Antibody Fv variants against the toxin RelE

Target, the bacterial addiction module toxin RelE: MPVMLPVVFSPAARTEFFEAADWYEARGPGLGARFSSDADALVSRIAERPHQFPRIRQEIRRAVLQKFPYALYFRITPQAVHVIACFHASRNPRRWHERA

Starting Fv, heavy chain (HC) and light chain (LC): VH: QVQLVQSGAEVKKPGSSVKVSCKASGYTFSVSYISWVRQAPGQGLEYLGIIFAYRGKTNYNEKFKGRVTITADKSTSTAYMELSSLRSEDTAVYYCAREQLTYTNGIPAEYVWGQGTMVTVSS VL: DVVMTQSPLSLPVTLGQPASISCRSSQSLLDSPGNNHLYWFQQRPGQSPRRLIYEASNRDSGVPDRFSGSGSGTDFTLKISRVEAEDVGVYYCMQYRQYPLTFGQGTKLEIK

The site on RelE comprises two helical stretches, Arg14 to Ala26 and Gly32 to Ser44, the loop around Pro29 that joins them, and strand residues Val7 and Phe9. All structures and binding changes described here are computed predictions, not experimental observations. Numbering is sequential along each chain, and antibody residues are marked HC or LC. The starting Fv, which has no reliably modelled position on RelE, is the first lead.

1. HC Asn105Tyr with LC Tyr99Leu is predicted to weaken binding relative to the starting Fv. CDR-H3 gains an aromatic ring and CDR-L3 loses one. Neither Fv is placed with confidence, so contacts cannot explain the result.

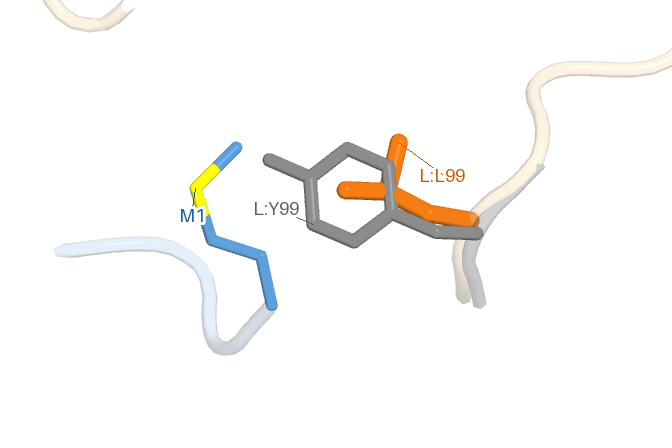
LC Tyr99Leu and RelE Met1, with the old Fv laid onto the new pose (old side chain gray, new orange, target residues blue). These views use one predicted model apiece and draw its polar contacts as dashes; the text counts only contacts that most of the models share.

2. With LC Tyr96Asp, predicted affinity is lower. A small acid replaces an aromatic ring in CDR-L3, which may remove useful packing surface, but the pose remains uncertain.

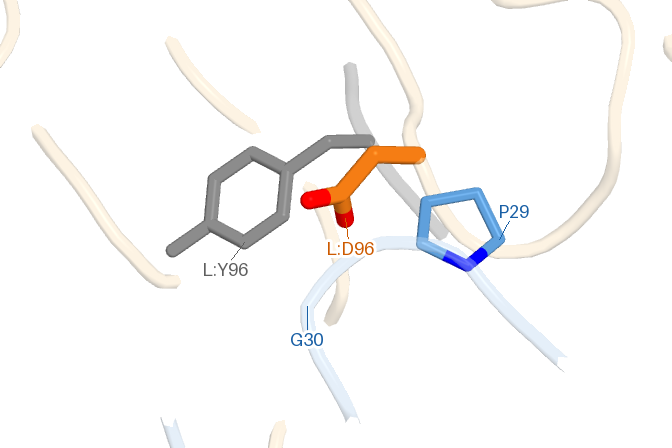
LC Tyr96Asp with RelE Pro29 and Gly30.

3. The design carrying HC Tyr103Arg and HC Gly106Asp is predicted to bind worse. CDR-H3 trades a ring and a flexible glycine for charged residues, with no dependable pose to show what either touches.

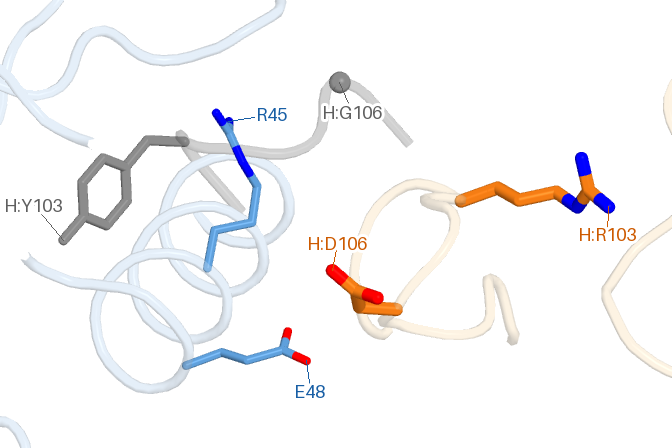
HC Tyr103Arg and Gly106Asp with RelE Arg45 and Glu48, the old Fv overlaid on the new pose.

4. Pairing HC Gly106Asp with LC His37Arg is expected to reduce affinity. The complex is again too uncertain to interpret, and the starting Fv remains the current lead.

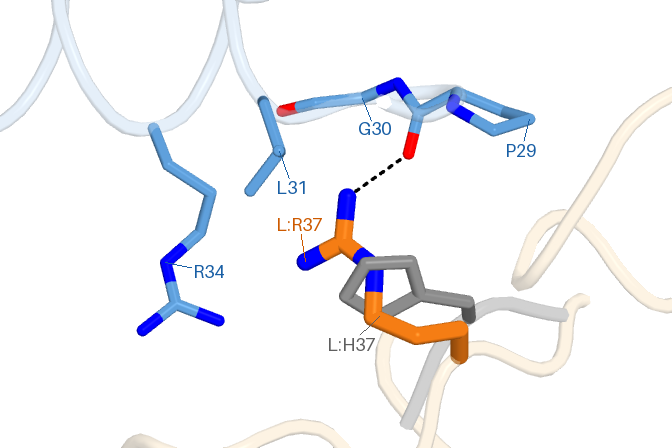
LC His37Arg with RelE Pro29, Gly30, Leu31 and Arg34.

5. HC Gly106Asp, LC Asp31Asn and LC Pro33Asp together are predicted to strengthen binding greatly. A confident pose emerges: in CDR-L1, LC Asp33 lies against RelE Leu31 and Arg34, and LC Asn31 grazes that leucine. HC Asp106 makes no consistent target contact. Moving the CDR-L1 acid may suit the nearby arginine, although no single substitution can be credited. This design becomes the current lead.

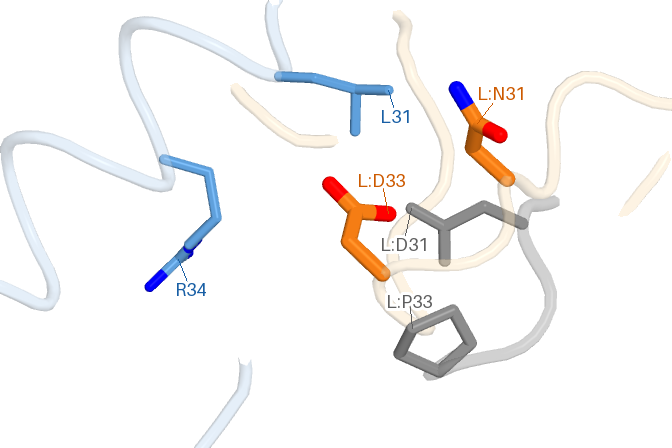
LC Pro33Asp and Asp31Asn with RelE Leu31 and Arg34, the old Fv overlaid on the new pose.

6. On combining HC Thr28Val, Phe52Gly and Leu101Gly, predicted affinity decreases sharply. In the current lead, HC Phe52 covers RelE Asp22, Glu25 and Ala26, and HC Leu101 meets RelE Phe18, Ala33 and Ser36. The glycines give up this packing, while HC position 28 has no steady contact either way. The pose shifts, and new hydrogen bonds, including one from the HC Gly101 backbone to RelE Ser37, apparently fail to compensate.

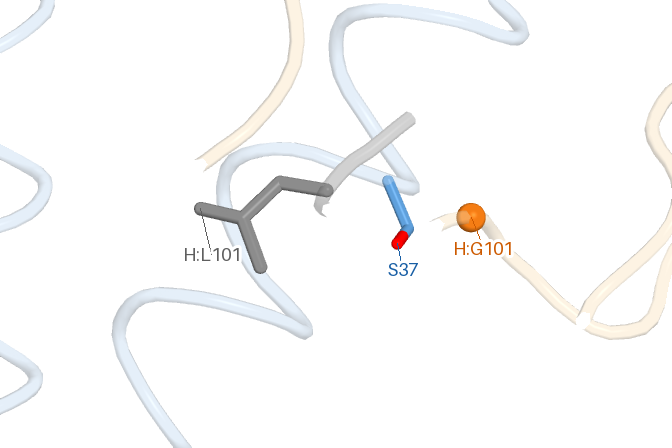
HC Leu101Gly with RelE Ser37, the old Fv overlaid on the new pose.

7. HC Leu101Asn plus HC Thr102Tyr is predicted to weaken binding severely. Beside the leucine's packing, HC Thr102 rests on RelE Asp40 and forms a backbone hydrogen bond to RelE Ser36. The variant has no reliable pose. A polar amide may suit the surface around RelE Phe18 poorly, or the tyrosine may be too bulky.

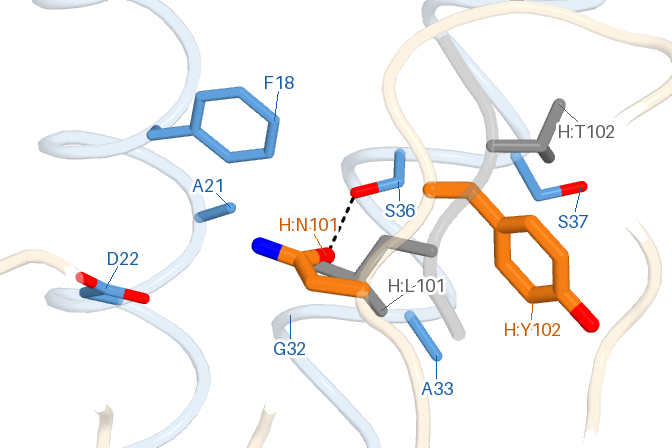
HC Leu101Asn and Thr102Tyr with RelE residues including Phe18, Ala33 and Ser36.

8. LC Asn31Leu alone gives much lower predicted affinity. The asparagine's faint contact with RelE Leu31 disappears, as does the packing of LC Asp33 on that residue, while HC Arg55 gains packing on RelE Glu19. These small changes hardly explain the drop; perhaps the amide helps shape CDR-L1.

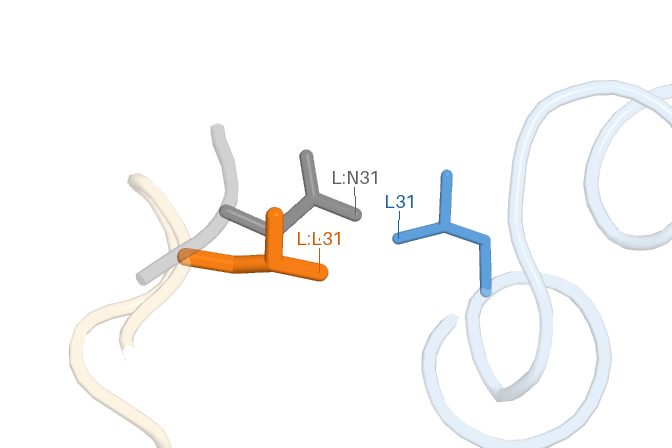
LC Asn31Leu with RelE Leu31.

9. The LC Leu101Ile design is predicted to bind far worse. Both isomers sit against RelE Pro29, but LC Asp33 and His37 lose packing on RelE Leu31 and Gly30, respectively. Other changes look favorable, including a salt bridge from LC Asp33 to RelE Arg34, so the contacts give no clear explanation. Branching closer to the backbone may alter the fit against the target loop.

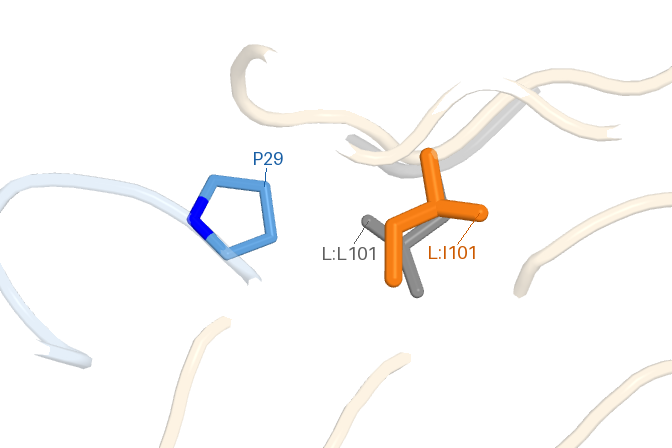
LC Leu101Ile with RelE Pro29.

10. HC Tyr54Arg with HC Arg55Tyr, a swap of neighbors in CDR-H2, is expected to reduce affinity substantially. The salt bridge to RelE Glu19 passes from HC position 55 to 54, and the new tyrosine lies on RelE Asp22 and Trp23. However, the original tyrosine's hydrogen bond to RelE Thr15 is lost, along with its packing on RelE Thr15 and Phe18. This suggests that the ring's placement matters even when the charge pair survives.

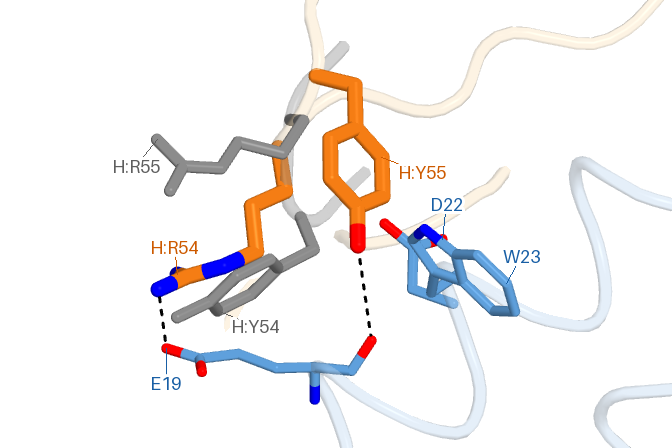
HC Tyr54Arg and Arg55Tyr with RelE Glu19, Asp22 and Trp23, the old Fv overlaid on the new pose.

11. With HC Tyr103Thr, LC Asn35His and LC Leu101Tyr, predicted affinity decreases steeply and the pose becomes uncertain. In the current lead, HC Tyr103 nestles among RelE Phe9, Phe17 and Phe18 and hydrogen-bonds to RelE Arg14. Threonine is probably too small for that aromatic patch. The LC substitutions may also contribute, as they alter a glancing contact with RelE Arg34 and the packing on RelE Pro29.

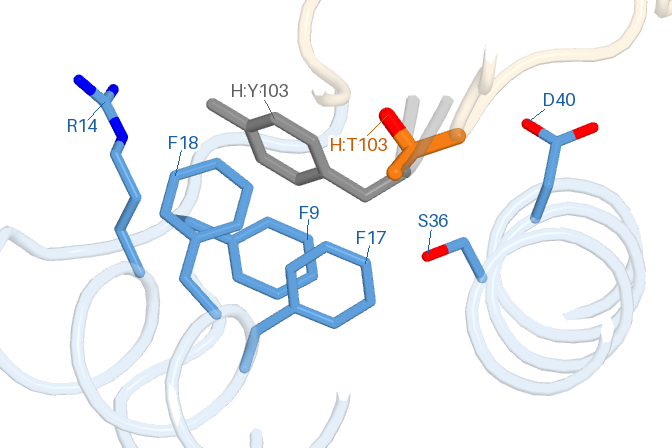
HC Tyr103Thr with RelE Phe9, Arg14, Phe17, Phe18, Ser36 and Asp40.

12. HC Ser32Leu is expected to enhance affinity over design 5. The serine in CDR-H1 has no persistent target contact, whereas leucine reaches RelE Phe18, plausibly covering more of its nonpolar ring. HC Tyr33 and Ala53 also gain backbone hydrogen bonds to RelE Asp22, although some contacts lapse, including that of HC Val31 with RelE Phe18. The substitution is carried forward in the current lead.

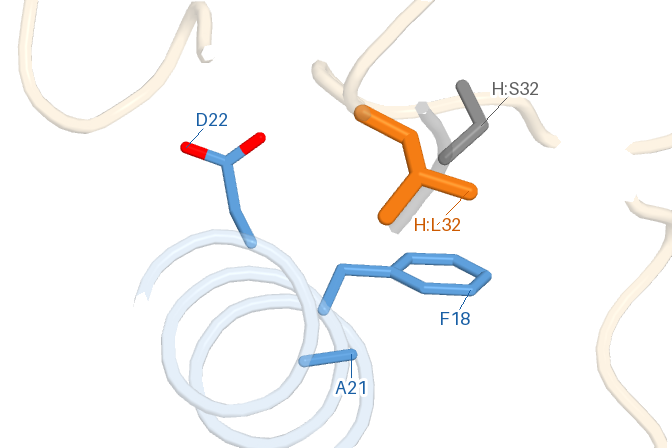
HC Ser32Leu with RelE Phe18, Ala21 and Asp22, the old Fv overlaid on the new pose.

13. LC Tyr99Phe is predicted to weaken binding greatly. The tyrosine hydrogen-bonds to the backbone of RelE Glu25 and lies over RelE Gly28 and Pro29. Phenylalanine contacts RelE Ala26 and Pro29 but lacks that bond, and HC Leu32 also loses contact with RelE Phe18. The hydroxyl therefore seems to help position the wider interface.

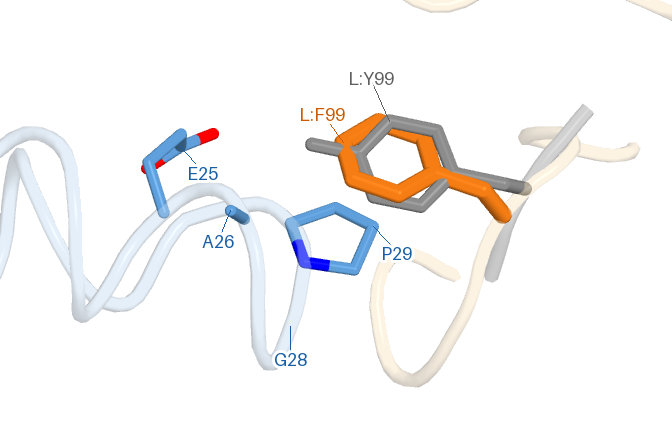
LC Tyr99Phe with RelE Glu25, Ala26, Gly28 and Pro29.

14. When HC Ser30Glu and LC His37Met are added, predicted affinity increases. Where the serine only brushes RelE Phe18, glutamate packs against RelE Arg14 and Phe18 and forms a salt bridge with the arginine. The methionine gives up the histidine's hydrogen bond to the RelE Pro29 backbone and merely skims the loop. The salt bridge is the likelier source of the gain, but neither substitution is tested alone. Both enter the current lead.

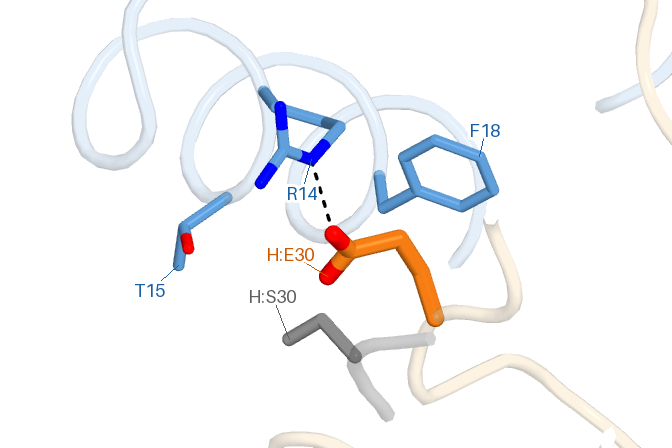
HC Ser30Glu with RelE Arg14, Thr15 and Phe18.

15. The design with LC Met37Ile and LC Tyr99Val is predicted to bind much worse and cannot be placed reliably. Valine lacks both the hydroxyl that bonds to the RelE Glu25 backbone and the ring that covers RelE Gly28 and Pro29. That reading agrees with design 13, though the isoleucine may share responsibility.

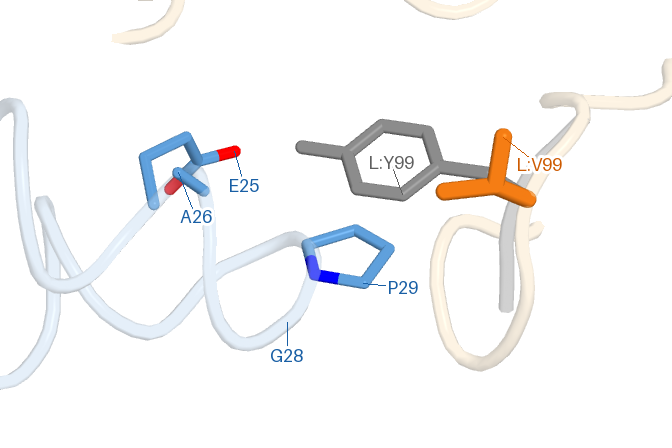
LC Tyr99Val with RelE Glu25, Ala26, Gly28 and Pro29, the variant overlaid on the earlier design's pose.

Design 14 is the best overall, with far higher predicted affinity than the starting Fv and a confidently modelled interface. It carries HC Ser30Glu, Ser32Leu and Gly106Asp, plus LC Asp31Asn, Pro33Asp and His37Met.

Its sequence: VH: QVQLVQSGAEVKKPGSSVKVSCKASGYTFEVLYISWVRQAPGQGLEYLGIIFAYRGKTNYNEKFKGRVTITADKSTSTAYMELSSLRSEDTAVYYCAREQLTYTNDIPAEYVWGQGTMVTVSS VL: DVVMTQSPLSLPVTLGQPASISCRSSQSLLNSDGNNMLYWFQQRPGQSPRRLIYEASNRDSGVPDRFSGSGSGTDFTLKISRVEAEDVGVYYCMQYRQYPLTFGQGTKLEIK

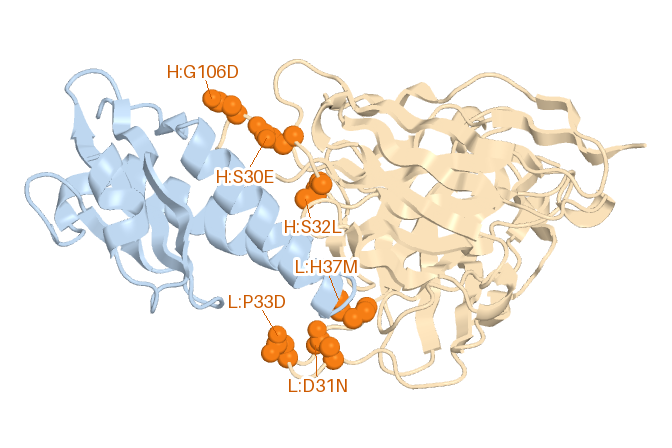
The final complex, with RelE pale blue, the Fv pale orange and side chains that differ from the start as orange spheres.

The predictions favor large nonpolar or aromatic side chains over the patch formed by RelE Phe9, Phe17 and Phe18, supplied by HC Leu32, Tyr54, Leu101 and Tyr103, with HC Phe52 on RelE Glu25 and Ala26. Acids at HC 30 and LC 33 pair with RelE Arg14 and Arg34, though each arrives alongside other substitutions. HC backbone hydrogen bonds engage RelE Asp22, Ser36 and Asp40.

Around RelE Pro29, the favored residues are tyrosine at LC 96, tyrosine with its hydroxyl at LC 99 and leucine at LC 101, with asparagine preferred to leucine at nearby LC 31. The predictions argue against shrinking the HC packing residues, swapping HC Tyr54 and Arg55, or assuming that conservative substitutions beside the target loop are harmless.